User: The target is a phage protein from Alphaproteobacteria: MKAHEHVILEIARERERQIEGEGWTPEHDDEHVDGELAMAAATYAIHAAKGGAHQPGSRPLIWPWDVAWWKPKDPRRDLIRAAALIVAEIERLDRSKADAR

The starting antibody Fv, numbered sequentially along each chain, is: VH: EVQLQESGPSLVKPSQTLSLTCSVTGDSIYFYKQSWIRKFPGNKLEYMGYIMVGGHTNYHPSLKSRISITRDTSKNQYYLQLNSVTTEDTATYYCARIEDFYWGQGTSVTVSS VL: DIVLTQSPATLSVTPGDSVSLSCRASQSVREELHWYQQKSHESPRLLIKYATTRVSGIPSRFSGSGSGTDFTLSINSVETEDFGMYFCQQEIKIVLTFGGGTKLEIK

The two are predicted to dock like this:
Amino acid sequence: MKAHEHVILEIARERERQIEGEGWTPEHDDEHVDGELAMAAATYAIHAAKGGAHQPGSRPLIWPWDVAWWKPKDPRRDLIRAAALIVAEIERLDRSKADAR
Amino acid sequence: EVQLQESGPSLVKPSQTLSLTCSVTGDSIYFYKQSWIRKFPGNKLEYMGYIMVGGHTNYHPSLKSRISITRDTSKNQYYLQLNSVTTEDTATYYCARIEDFYWGQGTSVTVSS
Amino acid sequence: DIVLTQSPATLSVTPGDSVSLSCRASQSVREELHWYQQKSHESPRLLIKYATTRVSGIPSRFSGSGSGTDFTLSINSVETEDFGMYFCQQEIKIVLTFGGGTKLEIK
């Protein structure tokens, strides 16, 4: 399996973990119509690019939810989470388009 | 350096709408949460709500039925409207970018007939 | 809402005394707890951010400690300029809350 295929599978597992383990179902995600999923993804990506510091105050200030939900790990895992949040937003947009028929 | 400045009336009659403006310099308001906070007589501080990118707002539940926070990013300003005020809304009102600890100087508003 | 309970409500001291101000949260706020000083007719002045980090320009006599639910602001050798109100504030939740304050006054 090529290296990028391994990473894509990790992103898919993280998306499944969000749904199964944290309750981020299609119904839950459909409440985030103001771009929150994309903003949360951007927050994790920026944080990872800055080195993934864990000290209080390291969170980029565009985080859209309770700070309690901000749970960085390390740059690689944070990028996987960011990608999974982008997947969730794309899925939400696809559902919105299908419903608008 | 980010600076915030409140403006608006200092006296409002009961049942009217309180309208305040926050003018921001030194940074764009576009991406960040821009908040309103008030201090009552007796020194109690209350978070009122914020507006951020996409026009997303969050309001304190006790105010949700009568508060509106809006913005004009071209003027780098954001606004508070509080409807149906009573004497219990008498307070000093602050605009703030609270996550970065920037506060305006505050504006005193009295609700009295 | 997360309730922040500050004690004592009033603390009367002589300049030169050392004091501790308490802030207790109704549930864990981790380190997302900040301390402000507010004098009459002024906006809040940040002293300590994230429980323990003293802000640049704040005198070294101010220090913060604690995490979770129990927090302390300490002032070693109070000076006359230190009298006023002190507030804690949590930011773990979107709905921000403030403590009721401690008034530090001259004895």

All structures and binding effects here are computed rather than measured.

What do heavy-chain Q34S and H56K do?

Reply: The modelled interaction stays about the same, so the starting design remains the template. Heavy-chain position 34 has no steady target contact with either residue. K56 keeps the histidine's packing against target D34 and adds a salt bridge to target E36, without a net gain for the pair.

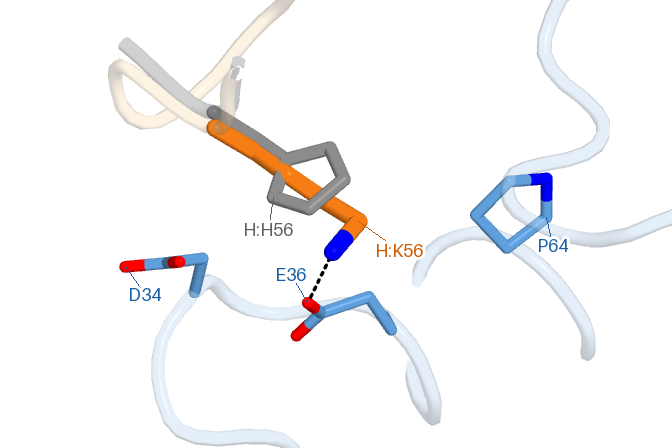
Heavy-chain H56K near target D34, E36 and P64, with the old side chain gray, the new one orange and target residues blue. The close-ups each come from a single predicted structure, whose polar contacts are dashed; only those that persist from model to model count as bonds in the text.

User: What about heavy-chain F31I with light-chain R30M?

Reply: This variant is predicted to bind far more weakly. Heavy-chain F31 only grazes target I62, while light-chain R30 hydrogen-bonds to the backbone of target V67. Methionine's side chain cannot make that bond, but the variant has no reliable pose, leaving the cause uncertain.

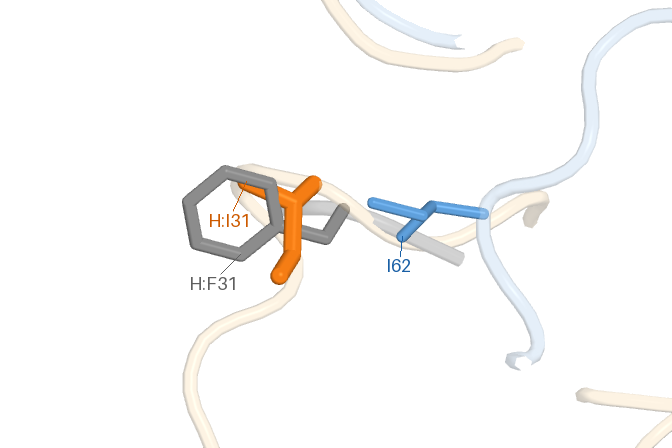
Heavy-chain F31I beside target I62.

User: And heavy-chain H56R with light-chain I92L?

Reply: Predicted binding is essentially unchanged, and the template stays. Like lysine, heavy-chain R56 adds a salt bridge to target E36. Light-chain L92 reproduces isoleucine's packing and backbone hydrogen bonds with target V67 and A68.

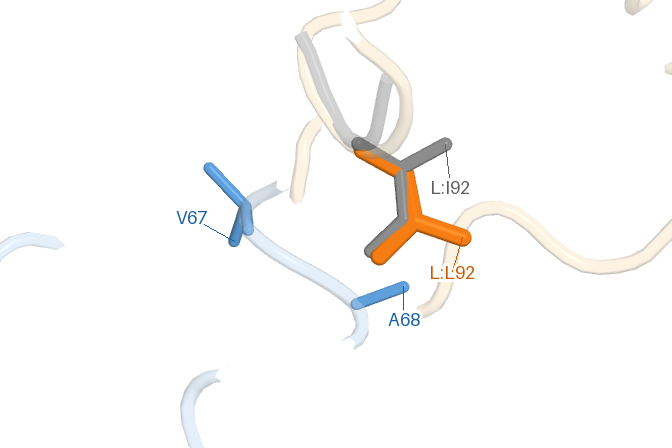
Light-chain I92L beside target V67 and A68.

User: Suppose light-chain I92L comes with light-chain I94T instead?

Reply: The modelled interaction gets stronger, and this variant becomes the template. In CDR-L3, L92 again preserves the old contacts. T94 gives up isoleucine's packing on target W65 and D66, keeps the backbone hydrogen bond to D66 and adds another through its hydroxyl. Heavy-chain K33 also gains a bond to the target W65 backbone, and light-chain K93 now rests against target A68. A small polar partner probably suits the aspartate, although I94T is not tested alone.

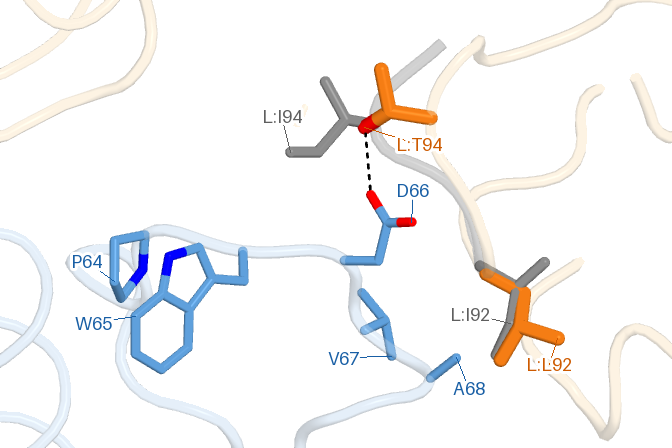
Light-chain I92L and I94T along target P64 to A68.

User: How do heavy-chain Y32L and light-chain K93H fare?

Reply: They leave predicted binding about level, and neither is kept. Heavy-chain L32 touches target I62 as well as the tyrosine's partner, L61. Light-chain H93 loses lysine's packing on target A68, only brushing it and D66. The two effects may cancel.

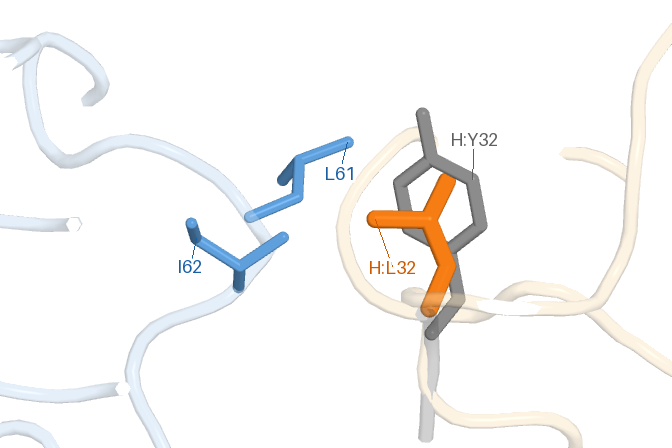
Heavy-chain Y32L beside target L61 and I62.

User: What happens with heavy-chain D100F and light-chain R30K?

Reply: The modelled interaction gets much weaker. In the template, heavy-chain D100 lies against target L61 and light-chain R30 bonds to the target V67 backbone. The variant cannot be placed confidently. Arginine's reach may matter, since both replacements of R30 accompany large losses, but neither comes alone.

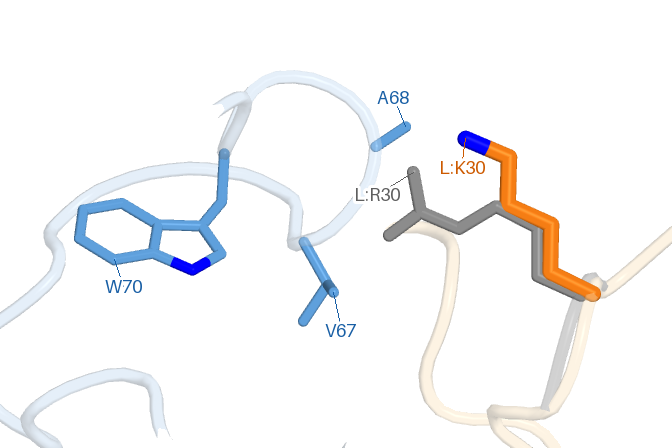
Light-chain R30K, overlaid on the template's pose, near target V67, A68 and W70.

User: And heavy-chain K33I with E99Y?

Reply: Much weaker binding is predicted. The pair removes heavy-chain K33's hydrogen bonds to the backbone of target W63 and W65, and heavy-chain E99's salt bridge to target R59. No dependable pose emerges, plausibly because neither new side chain can recreate those interactions.

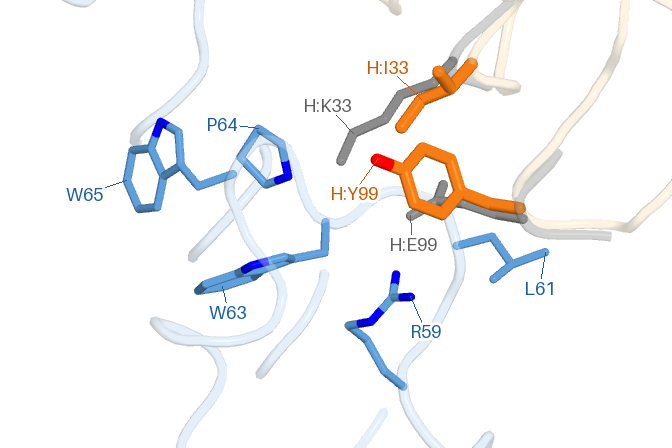
Heavy-chain K33I and E99Y, overlaid on the template's pose, near target R59, W63 and W65.

User: What comes of heavy-chain V53F with light-chain K93L?

Reply: This variant is predicted to bind more tightly and takes over as the template. Heavy-chain F53, in CDR-H2, meets target M39 as valine does, perhaps covering the methionine better with its ring. Light-chain L93 lies against target D66, whereas lysine contacts A68. Heavy-chain Y32 gains packing on target I62 and heavy-chain H56 a hydrogen bond to target D34, though heavy-chain K33 loses its bond to target W65. Either replacement could supply the gain.

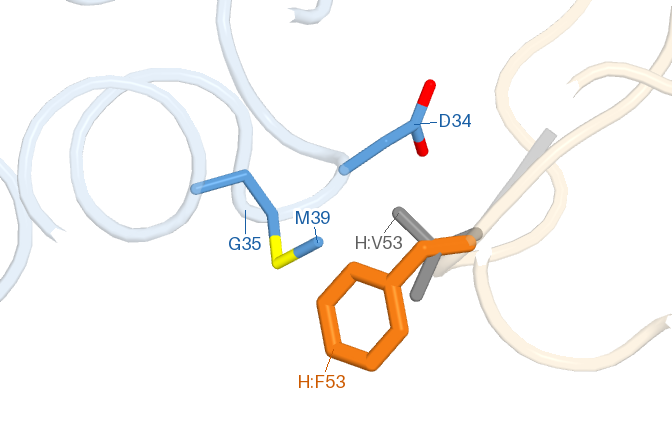
Heavy-chain V53F near target D34, G35 and M39.

User: How about light-chain E91R and T94A?

Reply: The modelled interaction gets weaker. Light-chain R91 puts a positive charge beside target R59, where glutamate forms a salt bridge. A94 retains the backbone bond to target D66 but lacks the hydroxyl for the side-chain bond. Heavy-chain H56 also loses hydrogen bonds to target D34 and E36. Repulsion and lost bonds probably both contribute.

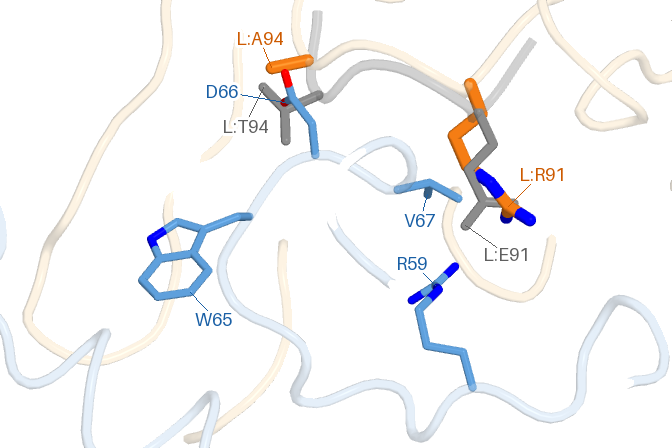
Light-chain E91R and T94A near target R59 and D66.

User: What do heavy-chain G54E and light-chain L93F give?

Reply: The pair is predicted to bind far more weakly. Heavy-chain G54 sits just within reach of target D34, and light-chain L93 contacts target D66. Glutamate might repel the nearby aspartate, or phenylalanine might crowd its site, but there is no trustworthy pose to check.

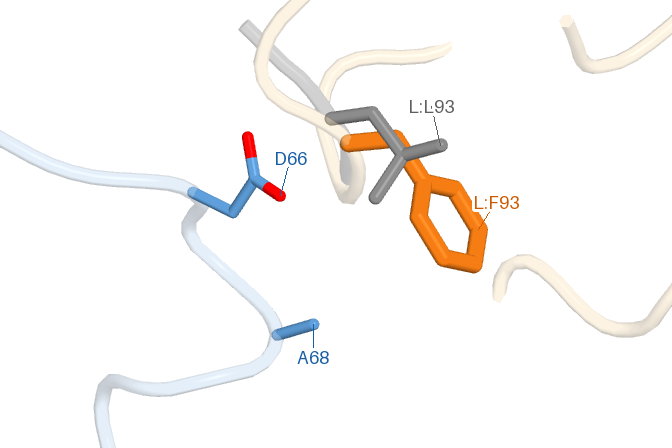
Light-chain L93F, overlaid on the template's pose, near target D66 and A68.

User: And heavy-chain G55Y with H56F?

Reply: Here the modelled interaction weakens sharply. In the template's CDR-H2, G55 skims target D34, while H56 hydrogen-bonds to target D34 and E36. The variant's placement is uncertain, but two bulky rings may fit this acidic patch poorly, and phenylalanine cannot supply histidine's bonds.

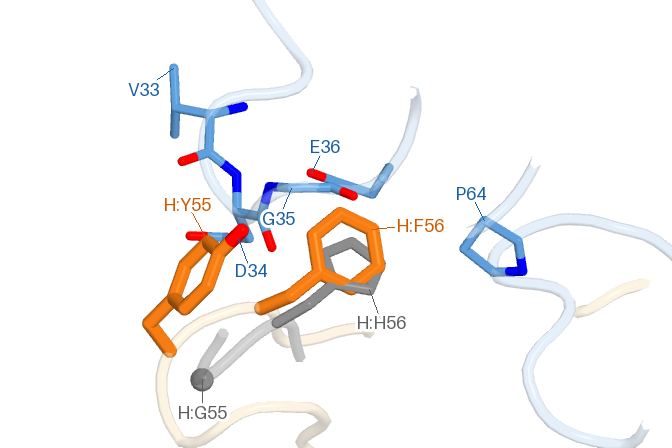
Heavy-chain G55Y and H56F, overlaid on the template's pose, near target D34, G35 and E36.

User: What about light-chain E91G and V95P?

Reply: Tighter binding is predicted, making this the new template. Light-chain G91 gives up the salt bridge to target R59 and merely grazes target V67, while position 95 has no steady contact before or after. Elsewhere, heavy-chain K33 regains packing on target P64 and its bond to W65, and light-chain L93 reaches target A68. The replaced residues' own contacts do not explain the gain; glycine and proline may favor a better-fitting CDR-L3 shape.

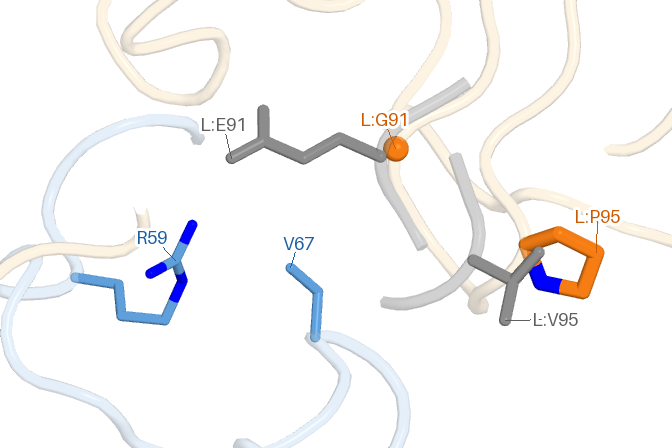
Light-chain E91G and V95P with target R59 and V67.

User: How does heavy-chain Y32L do alongside heavy-chain E99P?

Reply: It is predicted to bind more weakly. Heavy-chain L32 keeps the packing on target L61 and I62, but P99 loses the salt bridge to target R59 and hardly reaches L61. Heavy-chain F31 also slips off target I62. Since Y32L appears earlier in a neutral pair, the proline in CDR-H3 is the likelier cause.

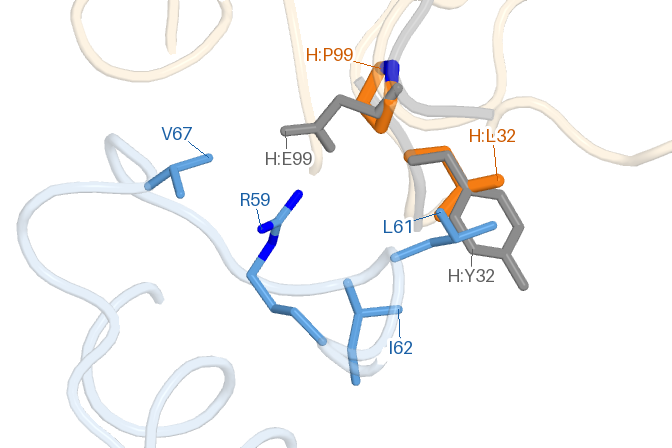
Heavy-chain Y32L and E99P near target R59, L61 and I62.

User: And heavy-chain F53Y with light-chain Y50N?

Reply: These weaken the modelled interaction. Heavy-chain Y53 still meets target M39. In CDR-L2, Y50 spans target P56 and G57, whereas the smaller N50 reaches only P56. Losing the ring may be costly, though the added hydroxyl on the heavy chain could also matter.

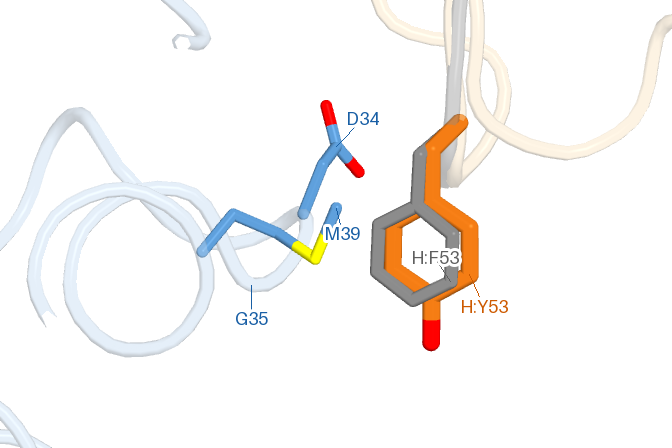
Heavy-chain F53Y near target D34, G35 and M39.

User: What follows from heavy-chain Y32I and light-chain L92R?

Reply: Predicted binding is far weaker. Heavy-chain Y32 normally covers target L61 and I62, and light-chain L92 packs and pairs its backbone with target V67 and A68. A charged arginine may suit that nonpolar spot badly, but no convincing pose is available to show it.

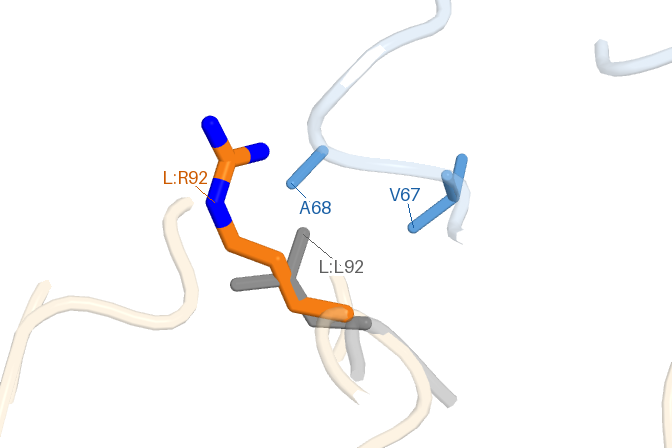
Light-chain L92R beside target V67 and A68.

User: How about heavy-chain E99Q with light-chain Y50M?

Reply: The modelled interaction becomes much weaker. Heavy-chain Q99 trades the salt bridge with target R59 for a backbone hydrogen bond. Light-chain M50 contacts target G57 and R59 but leaves P56. A new salt bridge from light-chain E32 to target R59 apparently fails to compensate.

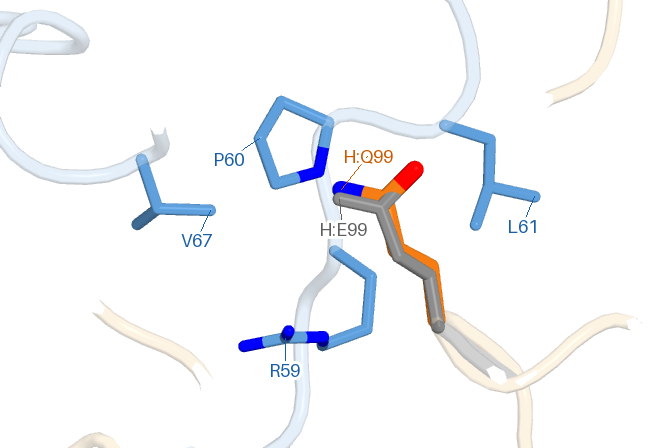
Heavy-chain E99Q near target R59, P60 and L61.

User: And light-chain Y50N with L93Y?

Reply: This variant is predicted to bind more weakly. Light-chain N50 again loses target G57, while Y93 keeps leucine's contact with target A68 but not D66. The repeated loss with Y50N suggests that the ring at position 50 matters, without isolating it.

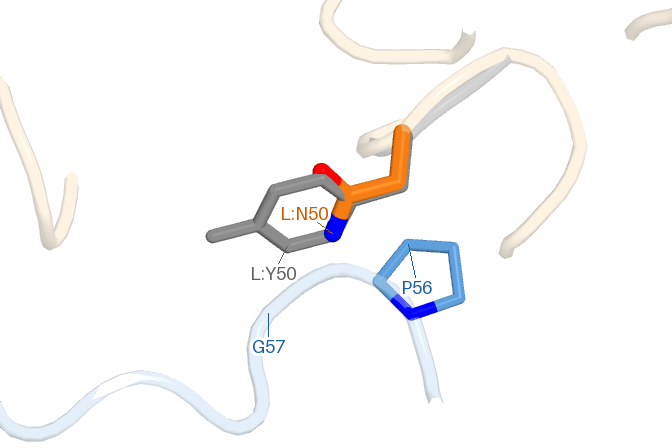
Light-chain Y50N beside target P56 and G57.

User: Which design comes out best overall?

Reply: The template carrying heavy-chain V53F and light-chain E91G, I92L, K93L, I94T and V95P is predicted to bind far more tightly than the start, with a confidently modelled interface. Its sequence is: VH: EVQLQESGPSLVKPSQTLSLTCSVTGDSIYFYKQSWIRKFPGNKLEYMGYIMFGGHTNYHPSLKSRISITRDTSKNQYYLQLNSVTTEDTATYYCARIEDFYWGQGTSVTVSS VL: DIVLTQSPATLSVTPGDSVSLSCRASQSVREELHWYQQKSHESPRLLIKYATTRVSGIPSRFSGSGSGTDFTLSINSVETEDFGMYFCQQGLLTPLTFGGGTKLEIK

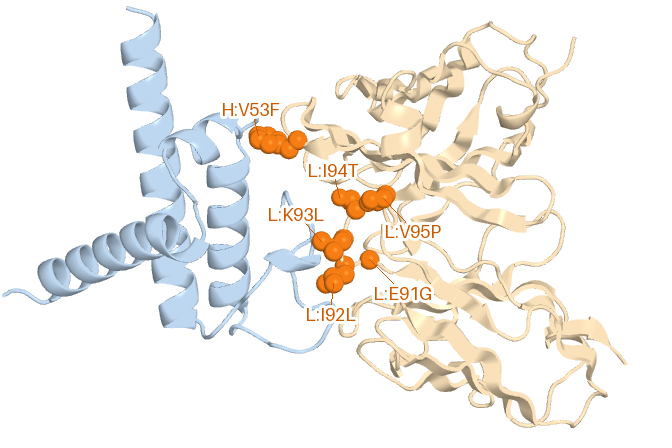
The final complex, with the target pale blue, the binder pale orange and side chains that differ from the start as orange spheres.

User: What does this target want from a binder?

Reply: The predictions favor polar anchors surrounded by nonpolar packing, though paired replacements leave individual roles inferred. On the heavy chain, that means acidic E99 for target R59, lysine at 33 for the target W63 and W65 backbone, and a hydrogen-bond donor at 56 near target D34 and E36. Heavy-chain F31, Y32 and F53 cover target M39, L61 and I62.

On the light chain, they favor an aromatic at 50 over target P56 and G57, arginine at 30 for the target V67 backbone, leucines at 92 and 93 along target D66 to A68, and threonine at 94 for target D66. Light-chain G91 and P95 may help shape that binder loop.

They argue against removing the charged heavy-chain anchors, putting bulky or acidic residues at heavy-chain G54 and G55, shrinking light-chain Y50, or placing arginine at light-chain 91 or 92. An extra salt bridge alone is no assurance of tighter predicted binding.